# Side-chain preferences of a minibinder against a DUF7716 domain

## The covered surface

The surface covered by the binder combined a tryptophan and its neighbouring leucine, a polar and largely acidic loop, and a helix face bordered by aromatic side chains and an aspartate. It belonged to a DUF7716 domain-containing protein from Myxococcaceae, and the binder was a helical miniprotein of 90 residues. All structures and effects on binding described here were computed by a predictive model, not measured in a laboratory.

Target sequence: MSEPRFETLGAVLKDIQNRNWLHSLYGATRPPWTADTLCVVLERDTYSEEVPEFARRHSLRDVLSVHQAQGIVENARRQLAEPGVDELVQAFNYYFKKDAFIRFTER

Starting binder sequence: SFANMTEEERAEFKKSKKGISKALMRIVLSKDYTNLPDVVNSIEEFAKKFNLDEFLKKALAIAEKAKEKPELAAELLKHVYQLDDEFKAQ

The predicted pose of the binder on its target:
Amino acid sequence: MSEPRFETLGAVLKDIQNRNWLHSLYGATRPPWTADTLCVVLERDTYSEEVPEFARRHSLRDVLSVHQAQGIVENARRQLAEPGVDELVQAFNYYFKKDAFIRFTER
Amino acid sequence: SFANMTEEERAEFKKSKKGISKALMRIVLSKDYTNLPDVVNSIEEFAKKFNLDEFLKKALAIAEKAKEKPELAAELLKHVYQLDDEFKAQ
């Protein structure tokens, strides 16, 4: 297994389509986040109510699944030809707050 | 279509979908497929209740293959997640 590592939200969102859809994003705080907010992409614990050991050791919580983050980025790309990291972060924060996809009404 | 659902129907949809997703995720992560047939029955009831004919057709096709290759429960979970994405895109 690869060693868990902290990454910025911006880096994770730009690479999200290459991540395992069964994994989840863990972080120390609840969104809203910024592009520089640190998080970890981890395989979930097989016991559905528990966080992985790494997350537990670092007081991290499950924030969104990789599948959800992939959907956020795909949705943004359907609306904008080349969404920047700021737009992806905005879409991430909106999804967490509203449980819905953001609409970019103006390009 | 999801657009014509009442608030009560939307809440029941979300609750039922969440329960199915949670049960499937547990099966996928544990690789214990004992309850997969029961979850498939729940998917069928859910799909019929909300008139999800295309979703149901594909879910049953995956479930049939899963009788020989139970690890295809992960494809069933992905199929449920894709429906949720469509619901949230409204």

From binder helix 1, Met25 and Val28 rested on target Leu22, while Lys22 and Leu29 engaged the polar loop, target Arg44 to Glu49. From helix 4, Leu77, Lys78 and Tyr81 gathered around target Trp21, Asp85 hydrogen-bonded to target His67, and Lys88 reached target Tyr95, Asp99 and Phe101. Each step applied several binder swaps to the running best, initially the starting design, and they were kept only if the variant scored above it.

## The tryptophan patch and its flanks

The first step changed serine 30 to threonine, lysine 58 to glutamate and alanine 74 to glutamate, and predicted affinity fell sharply. Thr30 gained contact with target Thr46, Glu74 pressed against target Trp21, and position 58 stayed clear of the interface. A carboxylate beside the indole ring may have lost hydration without finding a partner.

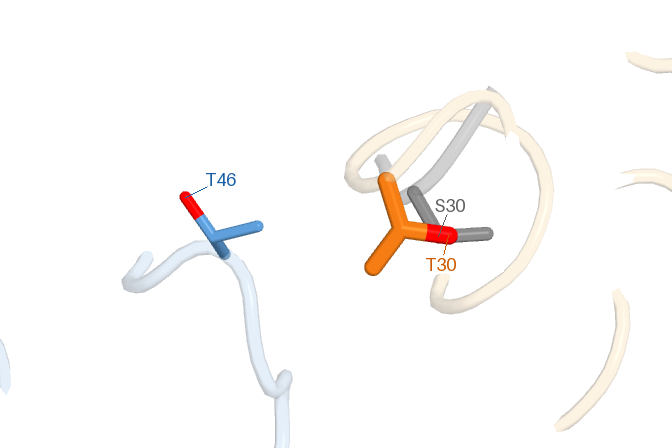
Serine 30 to threonine beside target Thr46, with the old side chain gray, the new one orange and target residues blue. The close-ups each come from a single predicted structure, whose polar contacts are dashed; only those that persist from model to model count as bonds in the text.

Swapping glutamate 75 to lysine, lysine 78 to glutamate and alanine 89 to glutamine gave a variant that scored below the start. Glu78 only grazed target Trp21, perhaps because glutamate offers a ring less hydrocarbon than lysine does. Gln89 still met target Phe101 and position 75 had no lasting partner, but binder Asp85 lost its bond to target His67.

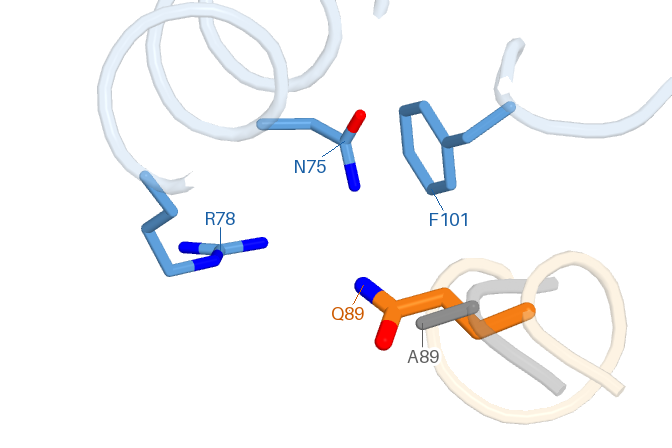
Alanine 89 to glutamine, with target Asn75, Arg78 and Phe101.

With tyrosine 81 to phenylalanine and lysine 88 to arginine, predicted affinity was lower. Phe81 remained against target Trp21 and His67, while Arg88 kept the lysine's hydrogen bond and salt bridge and added a bond to the backbone of target Asp99. These contacts did not explain the decline.

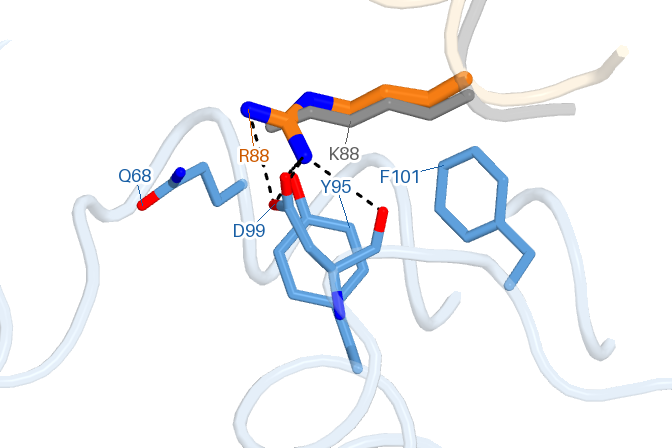
Lysine 88 to arginine, with target Tyr95, Asp99 and Phe101.

The next step combined arginine 26 to asparagine, leucine 29 to methionine and tyrosine 81 to leucine, and was far inferior by the score. The binder could not be placed reliably. Arg26 had only brushed target Ser48, whereas Leu29 had lain on target Arg44 and Thr46 and Tyr81 on target Trp21 and His67, so both helices may have lost their seating.

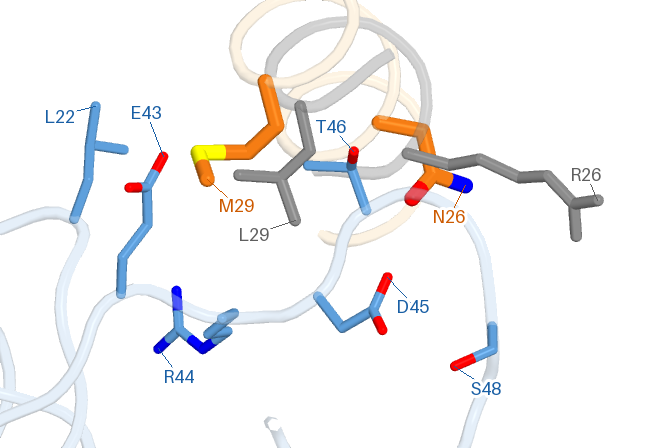
Leucine 29 to methionine and arginine 26 to asparagine, near target Arg44, Thr46 and Ser48.

Changing glutamine 82 to glutamate and lysine 88 to arginine was expected to reduce affinity. Position 82 stayed at the fringe of target His67. Arg88 bonded to target Tyr95 and Asp99 but no longer lay along Asp99 or Phe101, suggesting that a positive charge alone might not reproduce the lysine's fit.

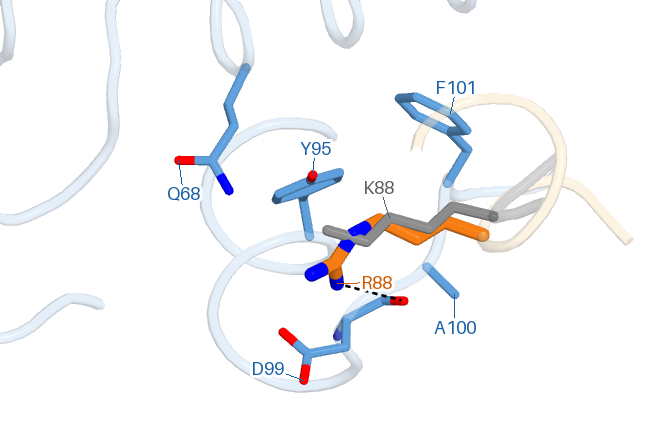
Lysine 88 to arginine among target Tyr95, Asp99, Ala100 and Phe101.

Leucine 29 to phenylalanine, leucine 77 to arginine and lysine 78 to glycine together scored far below the start. No dependable complex emerged. The swaps added bulk where Leu29 had met the target loop, and replaced neighbours of target Trp21 with a charged residue and a helix-weakening glycine. Any of these could have been responsible.

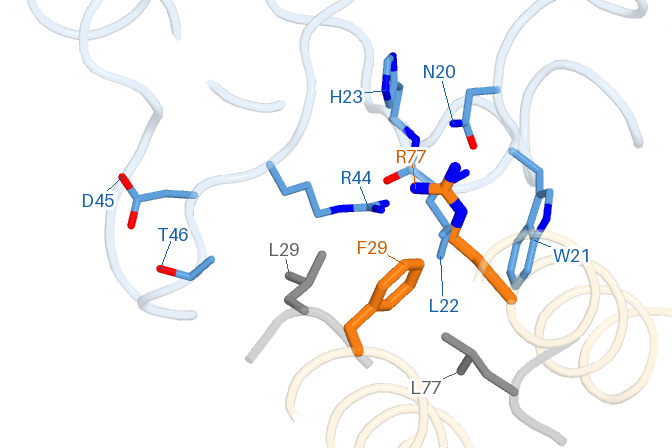
Leucine 29 to phenylalanine and leucine 77 to arginine, laid onto the earlier pose near target Trp21, Arg44 and Thr46.

Predicted affinity was also much lower after arginine 26 to isoleucine, leucine 29 to methionine and alanine 74 to aspartate. The binding geometry was uncertain, leaving the new contacts unknown. Flexible methionine may have fitted target Arg44 and Thr46 less well than leucine, and aspartate put a charge where alanine had skimmed target Trp21.

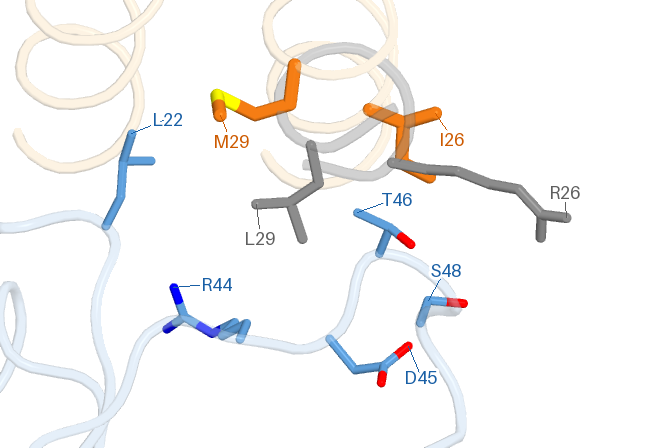
Leucine 29 to methionine and arginine 26 to isoleucine, laid onto the earlier pose near target Arg44, Thr46 and Ser48.

## Along helix 4

A step pairing tyrosine 81 to leucine with alanine 89 to tyrosine was inferior by the score. Leu81 still touched target Trp21 and His67, Tyr89 hydrogen-bonded to target Arg78, and binder Lys88 gained a backbone bond to target Phe101. Losing the ring at position 81, or the bond from binder Asp85 to target His67, may have outweighed those additions.

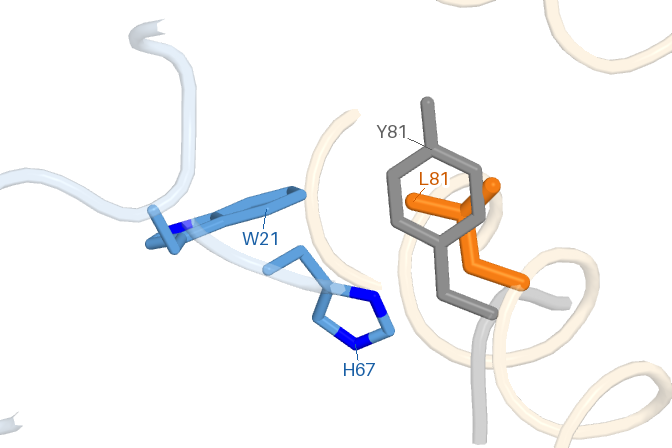
Tyrosine 81 to leucine, with target Trp21 and His67.

With glycine 19 to alanine and aspartate 85 to phenylalanine, predicted affinity rose. Position 85 traded its hydrogen bond to target His67 for packing across target His67, Gln68, Gly71 and Phe101. Glycine leaves open space on a helix surface, which the ring plausibly filled. Ala19 made no persistent target contact but could have stabilised helix 1, so neither swap could be credited alone. Both entered the running best.

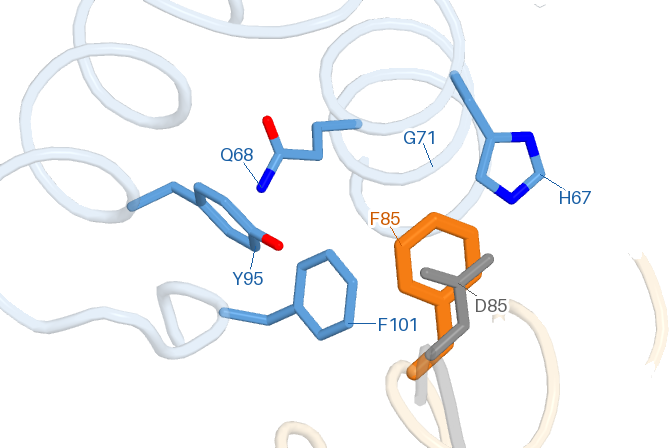
Aspartate 85 to phenylalanine, with target His67, Gln68, Gly71 and Phe101.

Swapping phenylalanine 85 to isoleucine and lysine 88 to asparagine scored far below this new running best. The model found no trustworthy arrangement. Isoleucine lacks the broad face that had covered target Gly71, and short, neutral asparagine cannot form the salt bridge to target Asp99.

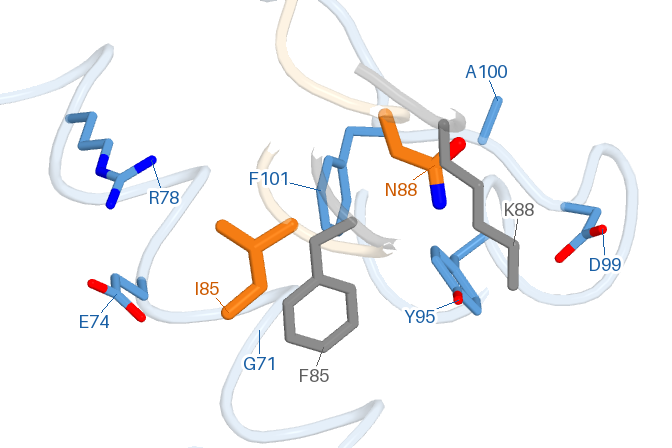
Lysine 88 to asparagine and phenylalanine 85 to isoleucine, with target Gly71, Tyr95, Asp99 and Phe101.

Leucine 77 to lysine with lysine 78 to aspartate was expected to reduce affinity greatly. Again the binder had no reliable placement. Both original side chains had presented hydrocarbon to target Trp21, and the more polar pair probably covered that ring poorly.

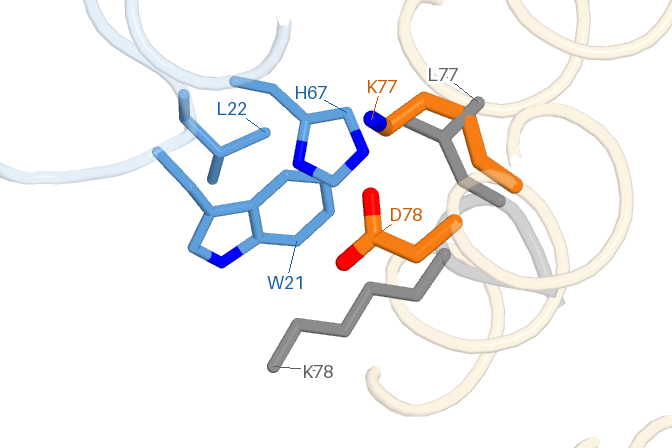
Lysine 78 to aspartate and leucine 77 to lysine, laid onto the earlier pose near target Trp21, Leu22 and His67.

After phenylalanine 85 to glutamate and lysine 88 to arginine, predicted affinity fell steeply. Of the ring's target partners, Glu85 kept only His67. Arg88 preserved the salt bridge to target Asp99 but lost the hydrogen bond to Tyr95 and the contact with Phe101, so neither position now covered that target ring.

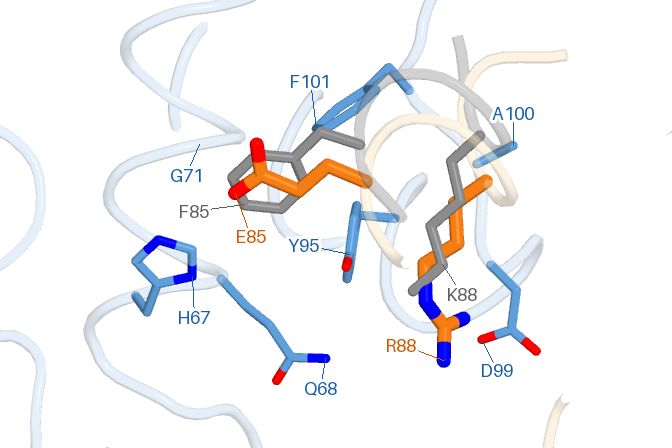
Lysine 88 to arginine and phenylalanine 85 to glutamate, with target His67, Tyr95, Asp99 and Phe101.

The combination of tyrosine 81 to threonine and lysine 88 to arginine was markedly inferior by the score. Thr81 hydrogen-bonded to target His67 but gave up the tyrosine's packing there and on target Trp21. Arg88 retained all the lysine's partners, making the missing ring the likelier cause, though it was not tested alone.

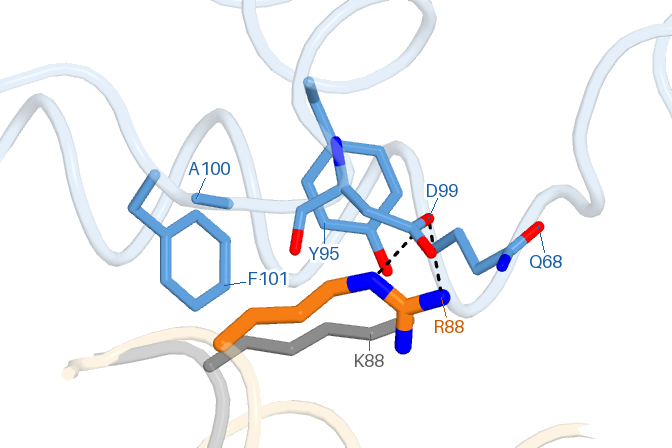
Lysine 88 to arginine beside target Tyr95, Asp99, Ala100 and Phe101.

Changing lysine 17 to leucine and lysine 78 to glutamine was expected to enhance affinity, and both swaps were carried forward. Gln78 lay against target Trp21 as the lysine had, and position 17 remained off the interface, so the contacts offered no clear reason. A positive charge at position 78 appeared dispensable.

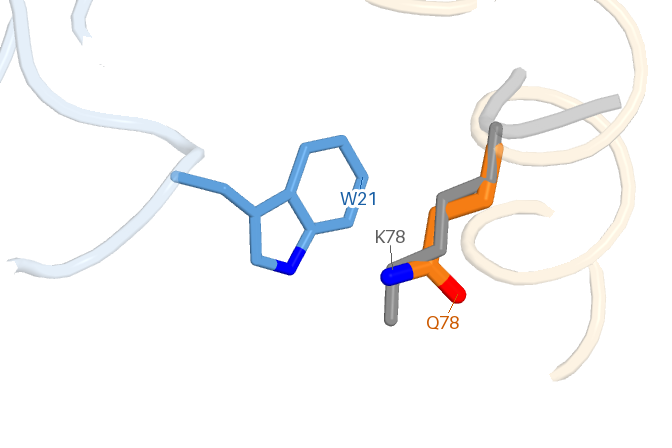
Lysine 78 to glutamine, with target Trp21.

Alanine 74 to phenylalanine and lysine 88 to asparagine then scored far below the running best. The complex could not be modelled with confidence. Ala74 by now sat directly against target Trp21, where a large ring may not have fitted, and asparagine again removed the charge that paired with target Asp99.

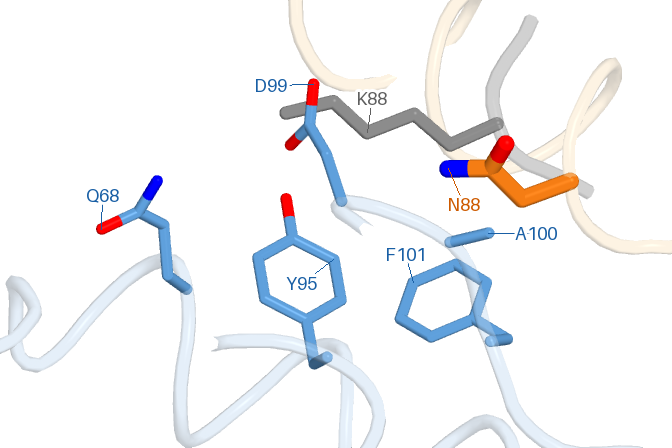
Lysine 88 to asparagine, with target Tyr95, Asp99 and Phe101.

## The polar loop and the aromatic sites

The step comprising serine 16 to glutamate, arginine 26 to aspartate and leucine 60 to lysine was superior by the score and became the running best. Where Arg26 had only skirted target Glu49, Asp26 hydrogen-bonded to the side chain and backbone of target Ser48. Binder Leu29 also reached that serine, and binder Gln90 gained a backbone hydrogen bond to target Arg103. These interactions may have offset the like charge of nearby Glu49, although positions 16 and 60, both without lasting target contacts, could have contributed indirectly.

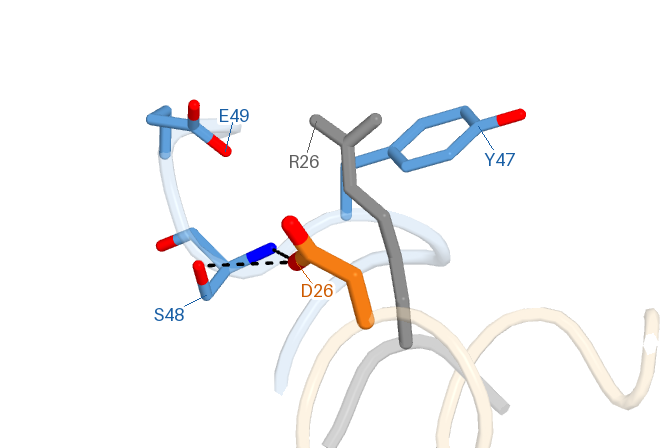
Arginine 26 to aspartate, with target Tyr47, Ser48 and Glu49.

Predicted affinity was far lower with lysine 22 to methionine, serine 30 to arginine and lysine 88 to arginine. Met22 lost the salt bridge to target Glu49. Arg30 leaned on target Tyr47 in place of the serine's backbone bond to target Thr46, and Arg88 lacked the hydrogen bond to target Tyr95. The new packing apparently did not compensate for these polar losses.

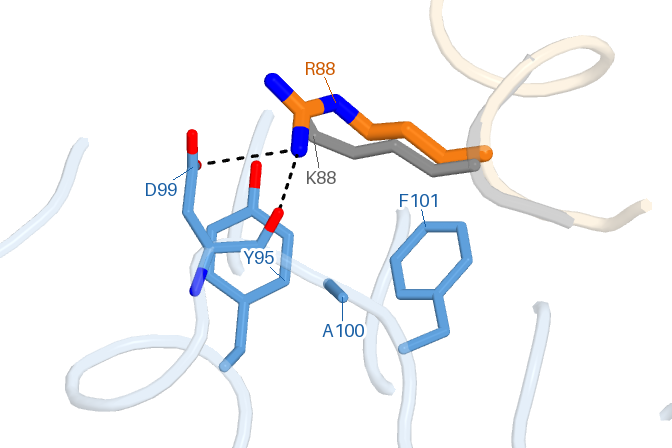
Lysine 88 to arginine near target Tyr95, Asp99 and Phe101.

Swapping leucine 29 to tyrosine, leucine 77 to alanine and glutamine 78 to tyrosine made predicted affinity fall by a wide margin. Tyr78 touched target Trp21 and His67, but Ala77 scarcely reached the tryptophan. Tyr29 lost contact with target Ser48, and binder Lys22 and Asp26 lost their side-chain bonds to target Glu49 and Ser48, as though the larger residue had disturbed the fit of the loop.

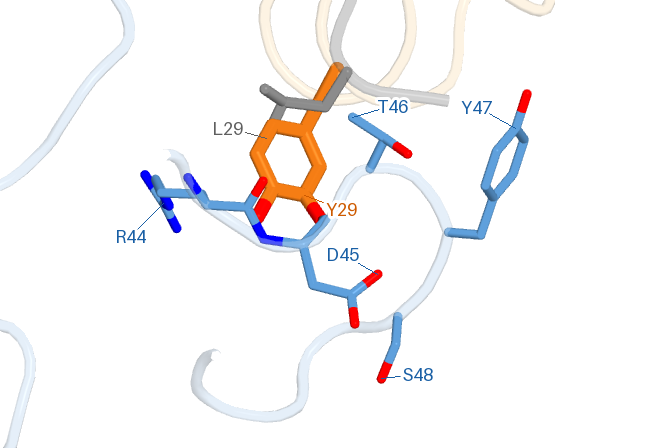
Leucine 29 to tyrosine, with target Arg44, Thr46 and Ser48.

A variant with leucine 29 to isoleucine, tyrosine 81 to phenylalanine and lysine 88 to leucine scored far below the running best. Leu88 still met target Tyr95 and Phe101 but formed neither of the lysine's polar bonds, and binder Lys18 paired with target Asp99 instead. Phe81 kept its partners, whereas Ile29 lost target Ser48 and binder Phe85 withdrew from target Glu74, Asn75 and Arg78. Hydrocarbon alone seemed insufficient at position 88, though that swap was not isolated.

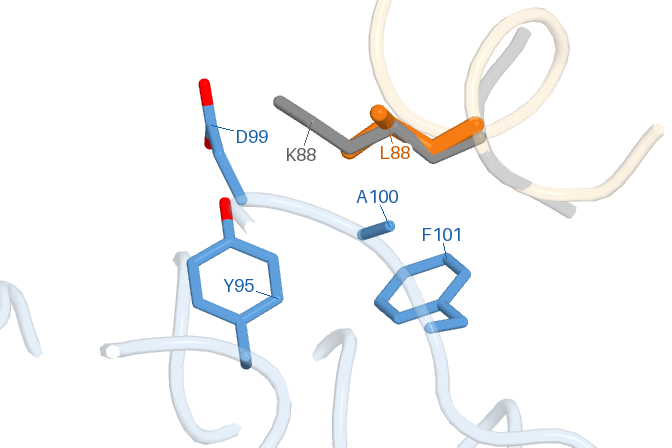
Lysine 88 to leucine, with target Tyr95, Asp99 and Phe101.

## The interface as a whole

The best design carried serine 16 to glutamate, lysine 17 to leucine, glycine 19 to alanine, arginine 26 to aspartate, leucine 60 to lysine, lysine 78 to glutamine and aspartate 85 to phenylalanine. Its predicted affinity was far higher than that of the start, and its interface was modelled confidently.

Final binder sequence: SFANMTEEERAEFKKELKAISKALMDIVLSKDYTNLPDVVNSIEEFAKKFNLDEFLKKAKAIAEKAKEKPELAAELLQHVYQLDFEFKAQ

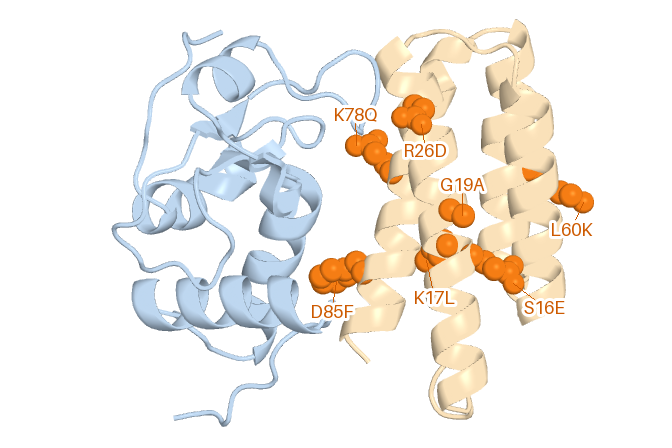
The final complex, with the target pale blue, the binder pale orange and side chains that differ from the start as orange spheres.

Because swaps always came in groups, each positional preference remained an inference. On binder helix 4, the predictions favoured an uncharged surround for target Trp21: small Ala74, aliphatic Leu77, neutral Gln78 and aromatic Tyr81. They also favoured a broad ring at position 85, which finally covered target Gly71, Glu74, Asn75, Arg78 and Phe101, and lysine at position 88, combining packing with bonds to target Tyr95 and Asp99.

On helix 1, the untested Met25 and Val28 supplied hydrophobic cover for target Leu22. At the target loop, the predictions favoured binder Lys22 opposite Glu49, a short hydrogen-bond acceptor at position 26 opposite Ser48, leucine at 29 and a small serine at 30. They argued against acidic residues beside target Trp21, small or charged residues at binder position 77, loss of the rings at 81 and 85, and replacement of Leu29 or Lys88, even by their close chemical relatives.